# Fitting a minibinder to a DUF4178 surface

A binder at this site on the DUF4178 domain-containing protein faces mixed chemistry. It has to cover oily leucine and phenylalanine side chains while leaving nearby asparagines and backbone groups with hydrogen-bond partners. All structures and binding effects here are computed, not measured.

Target sequence: MRYKIGDQVKVRRDLVVGRDYNGYTFLSEMEKCRGKILFVFDYIEGGYKLTNAPITWTEEMFETLDVKGLNSLENGMTCELRDGVICKLLENGYGTYFLHKNGILSTDLDEEYYDDLTSRSDSDNDIMKISVSDNPFDFTHGAIIWEREEAVEMTLDEIEEALGYKVKIVGS

Starting binder: MKVTIYFRDLSQLPPGTPVTVDIEIDGVTSPHQALVVRTEDGTKSVAYERDGKLYYDEDLPDDVEVIVEQ

The predicted pose of the binder on its target:
């Protein structure tokens, strides 16, 4: 299961009553939860039970961010950097910046980041997770909407064990 | 205890200080939760909350009221 008990999720605002989302139908009893951040409290076959919400939910019903570039980011989102720093995105008339818990507004993302959210100068500053919450001044994660997937470094022995047969690394 | 200062005196507050700021939107002034912020060049202002989102405005008038909880 992608989400764990105690995790927060944000229910998509565009869910359609009667439509199937990964094997479970979004029902009229569920529509009041659109746009709400709720907690996972239990699992059921292929789905989740959410706190104070009816019926069964699937991860297709939860908000995720499709990052196509820096303009996919929105004001107030929470970012975790590779070094563990947590900050907020603040967009003003001049650009998009990190707001830190200590009140420092720094880093013009348009100048310092690629569209894949990696830092132009320091991989320790790569954005690794993005979440949303109801309190923009809470510098902890809310509902995770995007998380960086990176290749797992493996030795040749580890690769062969995972595949179940021997391989040879060839140059390009 | 609440202490009211003007925006022009914001430099008296450390960055990261939670405050309430009277923001005028569409001719209506109302209080908003905010945080004192500082850019790397030393400019101070507030990041204020509206409808769960953050806004930043360097052009706030000098006489905007800023309320600090003591």

The binder has 70 residues. Higher numbers belong to the target, and the rest to the binder unless marked otherwise.

Initially, Arg38 forms backbone hydrogen bonds with target Gly103 and Leu105, while Leu35, Val37, Leu54 and Tyr56 cover hydrophobic patches. Each trial is compared with the baseline, the best design so far.

## Trial 1

What happens with serine in place of Glu40, arginine in place of Leu54 and phenylalanine in place of Tyr55?

Result: Predicted affinity is much lower, and no reliable pose emerges. Leu54 lies against target Pro136 and Phe137, where a charge may fit poorly, though its effect is not isolated.

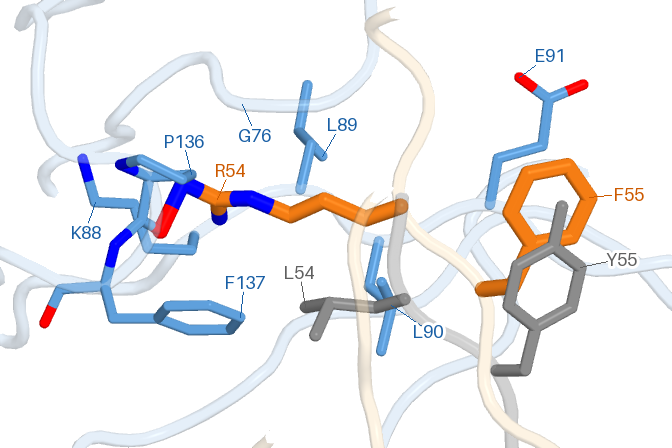
Arginine replaces Leu54 and phenylalanine replaces Tyr55 near target Leu90 and Phe137, with old side chains gray, new ones orange and target residues blue. Each close-up shows one of several predicted models, with close polar atoms joined by dashes; only those that persist from model to model count as bonds in the text.

## Trial 2

What does tyrosine in place of Thr39 do?

Result: Predicted affinity is essentially unchanged. Tyrosine keeps the contact with target Leu105, reaches Tyr97 and hydrogen-bonds to Asn92, yet these additions bring no clear benefit. The baseline stays.

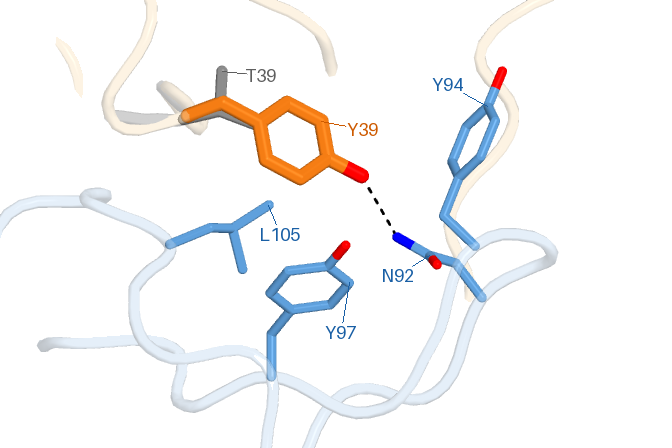
Tyrosine replaces Thr39 near target Asn92, Tyr97 and Leu105.

## Trial 3

How about tyrosine in place of Val37, arginine in place of both Glu40 and Glu49, and proline in place of Glu58?

Result: The set is expected to hurt, and the binder's placement becomes uncertain. Tyrosine might crowd the spot where Val37 meets target Leu99.

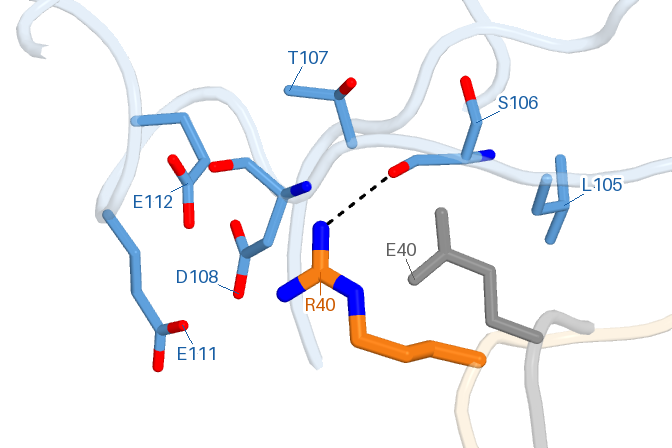
Arginine replaces Glu40 near target Ser106 and Thr107.

## Trial 4

What follows from aspartate in place of both Ala34 and Glu58, with phenylalanine in place of Tyr56?

Result: The design is predicted to bind far more weakly, with no dependable pose. Possible causes include a new charge near target Phe137 and the lost hydroxyl at position 56, which borders Asn92.

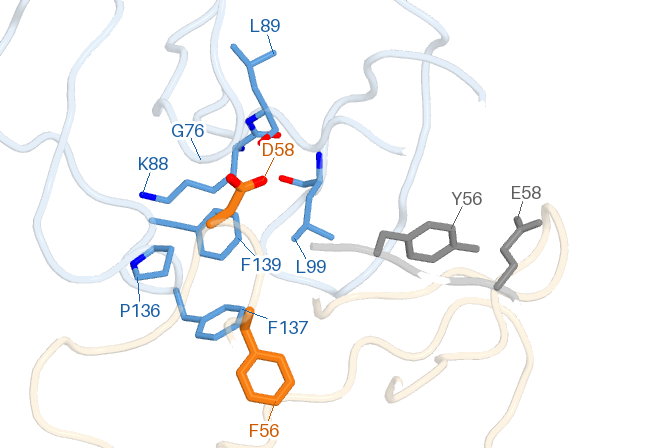
Phenylalanine replaces Tyr56 and aspartate replaces Glu58, overlaid on the earlier pose with target Leu99, Pro136 and Phe137.

## Trial 5

What about isoleucine in place of Val37, tyrosine in place of Arg38 and threonine in place of Tyr56?

Result: Predicted affinity holds steady, and the baseline stays. Ile37 adds target Gly103, while position 38 loses Ile104 and position 56 loses Leu105. Tyr38 preserves the backbone hydrogen bonds, which do not directly involve its side chain.

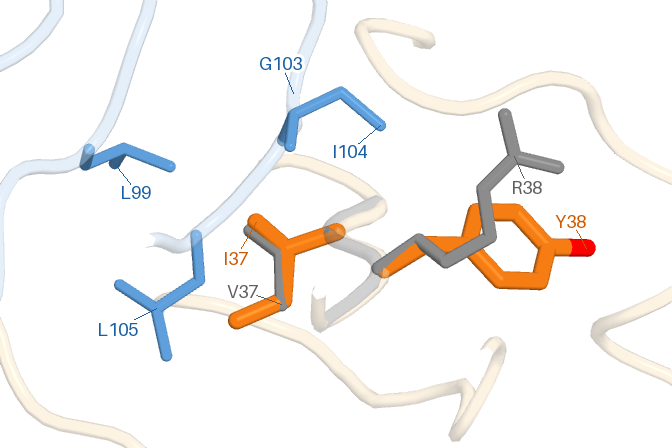
Tyrosine replaces Arg38 and isoleucine replaces Val37 near target Leu99 and Ile104.

## Trial 6

Does methionine in place of Pro15 matter?

Result: It is predicted to weaken binding, leaving the pose unresolved. Proline rests on target Gly103 and Ile104, and its ring may hold the binder's loop in a shape that flexible methionine cannot.

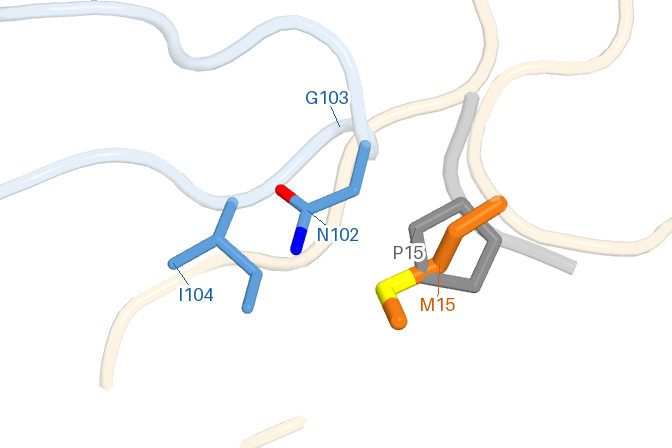
Methionine replaces Pro15 near target Gly103 and Ile104.

## Trial 7

What happens with arginine in place of Gln33, tyrosine in place of Thr39 and leucine in place of Tyr56?

Result: Predicted affinity increases greatly, making this the baseline. Arg33 settles against target Phe137, which glutamine only grazes. Leu56 retains Leu90, Asn92 and Leu105 and adds Tyr97, while Tyr39 again hydrogen-bonds to Asn92.

Since Tyr39 alone changes little, the gain probably comes from the other mutations or the combination. Perhaps the smaller leucine shares this patch more comfortably with the incoming tyrosine.

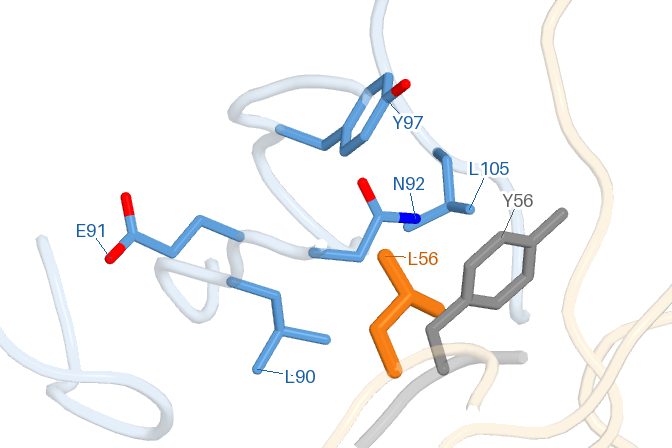
Leucine replaces Tyr56 near target Leu90, Tyr97 and Leu105.

## Trial 8

What does proline in place of Glu58 do?

Result: It is predicted to strengthen binding and joins the baseline. Glutamate has no lasting contact from this loop, whereas proline meets target Asn92 and Tyr94. Its ring suits an aromatic neighbor and may also steady the loop.

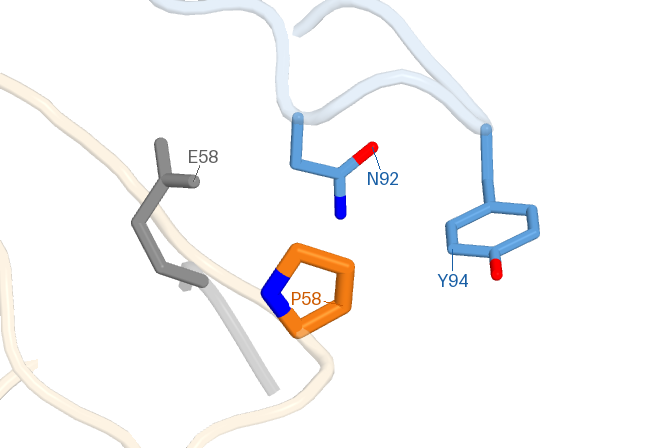
Proline replaces Glu58 near target Asn92 and Tyr94, with the old binder overlaid on the new pose.

## Trial 9

Does leucine in place of Ile23 matter?

Result: Predicted affinity is about the same, so isoleucine stays. Neither side chain consistently reaches the target from this strand.

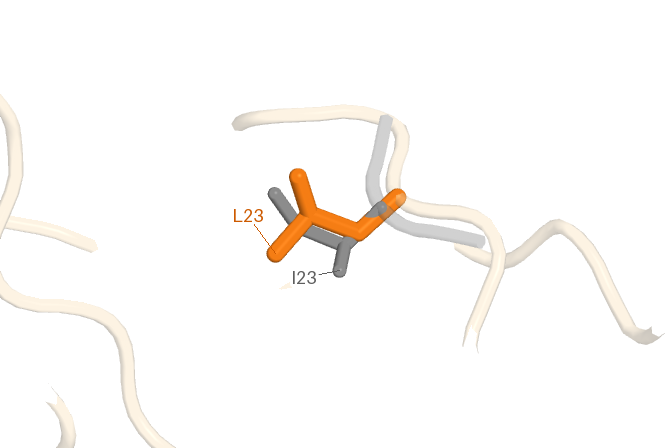
Leucine replaces Ile23, with no target residue close enough to show.

## Trial 10

How about alanine in place of Ser30, asparagine in place of Ser45, glutamate in place of Lys53 and glutamine in place of Tyr55?

Result: The design is predicted to bind more tightly and becomes the baseline. Lys53 only brushes target Glu74, but Glu53 hydrogen-bonds to Asn75 and lies against Gly76. The other three positions make little or no contact, so Glu53 is a plausible but unproven source of the gain.

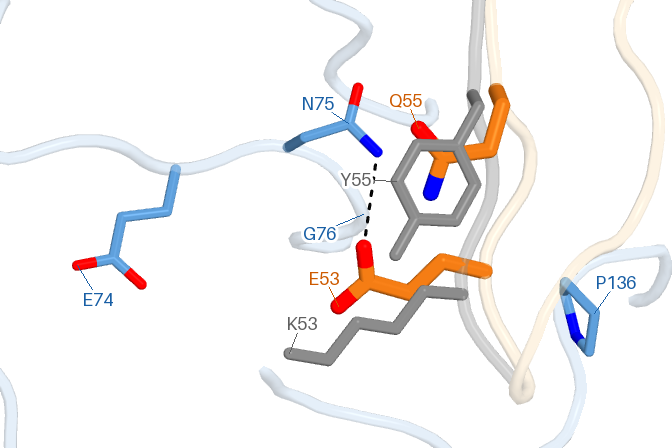
Glutamate replaces Lys53 and glutamine replaces Tyr55 near target Glu74, Asn75 and Gly76.

## Trial 11

What follows from tyrosine in place of both Leu35 and Val37, serine in place of Glu53 and glycine in place of Leu54?

Result: Predicted affinity decreases sharply, and no trustworthy pose remains. The tyrosines may overfill the space by target Leu99 and Phe137, while glycine removes the side chain covering Pro136.

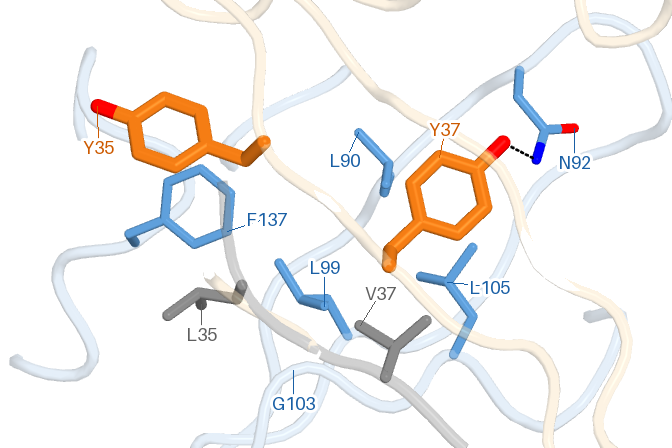
Tyrosines replace Leu35 and Val37 near target Leu99, Leu105 and Phe137.

## Trial 12

What about isoleucine in place of Ala34, valine in place of Glu40 and proline in place of Asp59?

Result: These are expected to hurt considerably. Val40 keeps target Ser106 and Thr107, and the other two lose only glancing contacts. However, Pro15 leaves Gly103 and Ile104, and Tyr39 loses its bond to Asn92, suggesting a wider shift in fit.

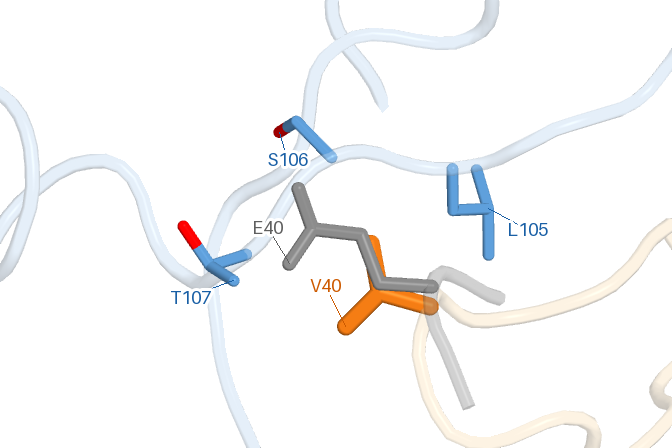
Valine replaces Glu40 near target Ser106 and Thr107.

## Trial 13

What happens with lysine in place of Glu40 and valine in place of both Glu49 and Glu53?

Result: Predicted affinity is lower. Val49 adds target Pro136, but Val53's side chain cannot hydrogen-bond to Asn75, and Leu54's backbone bond there disappears too. The polar losses may outweigh the extra packing.

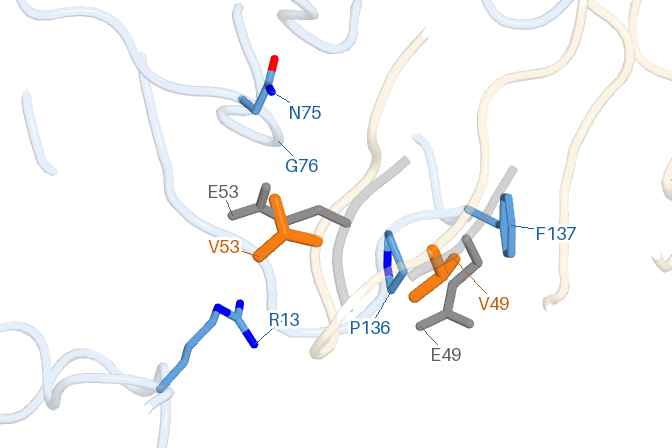
Valines replace Glu49 and Glu53 near target Asn75, Pro136 and Phe137.

## Trial 14

What does valine in place of Leu35 do?

Result: Predicted binding hardly changes, and the baseline stays. The shorter valine only skims target Phe137, suggesting that leucine's fuller contact is dispensable.

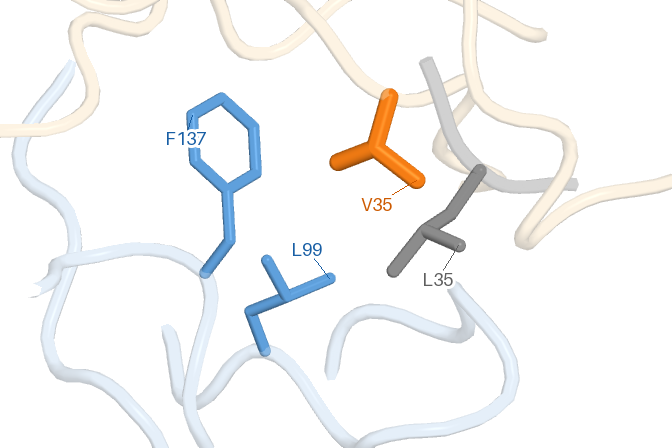
Valine replaces Leu35 near target Leu99 and Phe137.

## Trial 15

How does glutamate in place of Leu56 fare?

Result: It is predicted to weaken binding. Glutamate hydrogen-bonds to target Asn92 but gives up Leu90 and Leu105, and Pro58 loses Asn92. The new bond apparently cannot repay the lost hydrophobic packing.

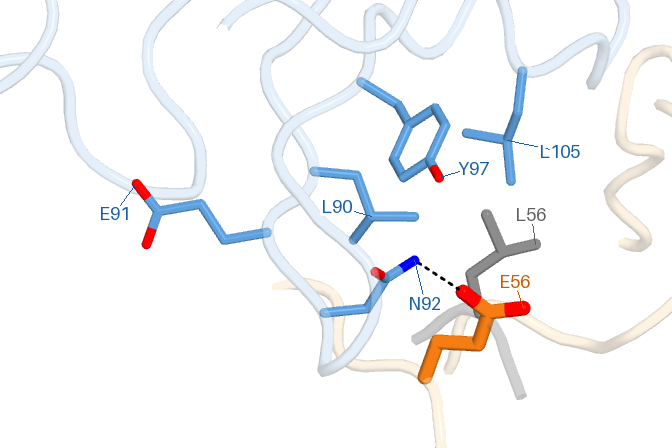
Glutamate replaces Leu56 near target Leu90, Asn92 and Leu105.

## Trial 16

What about valine in place of Gly16, arginine in place of Glu40, glutamine in place of Glu53 and glycine in place of Leu56?

Result: Predicted affinity is far lower. Glycine has no side chain to cover target Leu90 and Leu105, and positions 53 and 54 lose their hydrogen bonds to Asn75. Either loss could contribute.

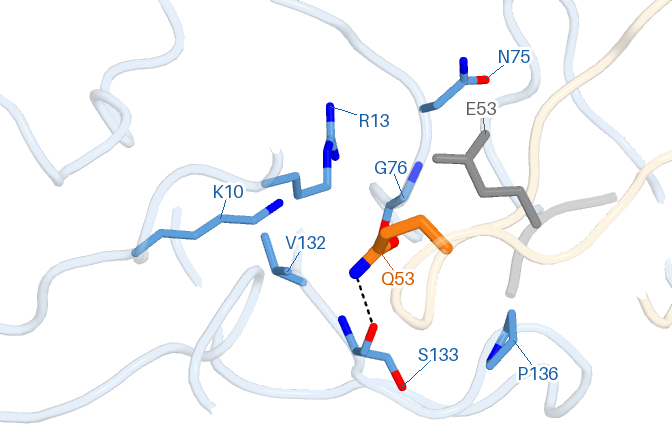
Glutamine replaces Glu53 near target Asn75 and Gly76.

## Trial 17

What follows from glutamine in place of Leu35, leucine in place of Glu40 and alanine in place of Glu53?

Result: The combination is expected to hurt. Leu40 keeps glutamate's contacts, so likelier causes are polar Gln35 loosening from target Phe137 and Ala53 losing the Asn75 bond.

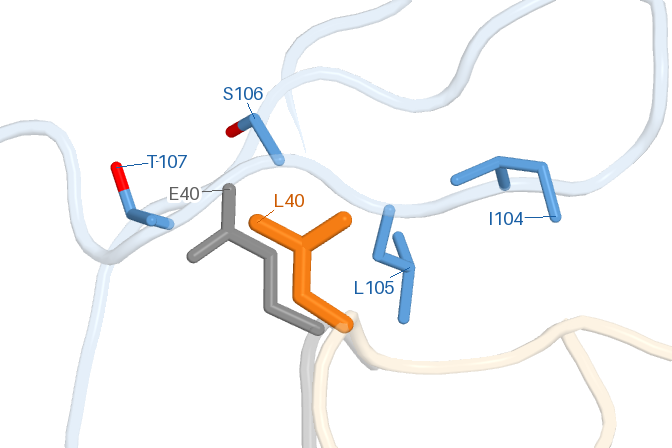
Leucine replaces Glu40 near target Ser106 and Thr107.

## Trial 18

How about aspartate in place of Glu49, lysine in place of Glu53 and phenylalanine in place of Leu56?

Result: The design is predicted to bind much more weakly. Lys53 trades the bond with target Asn75 for a salt bridge to Glu74, Asp49 adds Pro136, and Phe56 keeps leucine's partners. These contacts do not explain so large a drop.

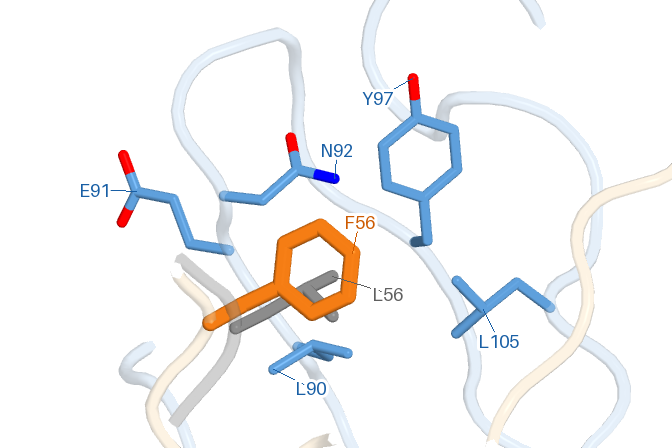
Phenylalanine replaces Leu56 near target Leu90, Asn92 and Leu105.

## What the target asks of a binder

The best design comes from trial 10 and also carries the mutations of trials 7 and 8. Its modelled interface is confident, and its predicted affinity is much higher than at the start.

Final binder: MKVTIYFRDLSQLPPGTPVTVDIEIDGVTAPHRALVVRYEDGTKNVAYERDGELQLDPDLPDDVEVIVEQ

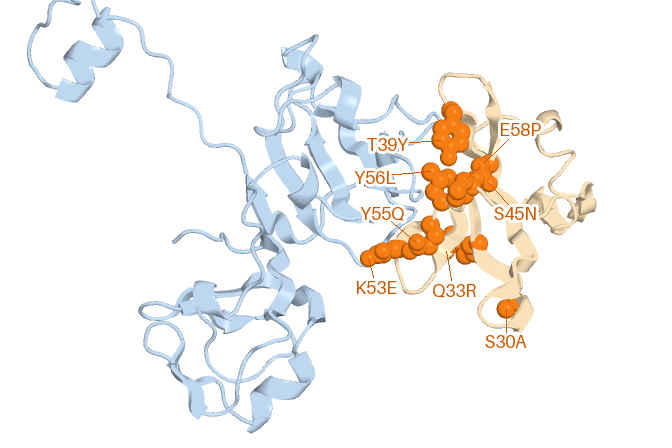
The final complex shows the target in pale blue, the binder in pale orange and mutated side chains as orange spheres.

The predictions favor backbone pairing from position 38 to target Gly103 and Leu105, supported by modest hydrophobic side chains: Val37 on Leu99, Leu54 on Pro136 and Phe137, and Leu56 on Leu90 and Leu105. Arg33 and Tyr39 are favored in combination with Leu56. Single mutations support proline at both 15 and 58. At 53, glutamate bonded to target Asn75 appears preferable, though it is only tested alongside other changes.

The predictions argue against glutamate at 56 and methionine at 15. Less directly, they discourage tyrosine at 37, arginine at 54, glycine at 54 or 56, and giving up the hydrogen bonds to target Asn75.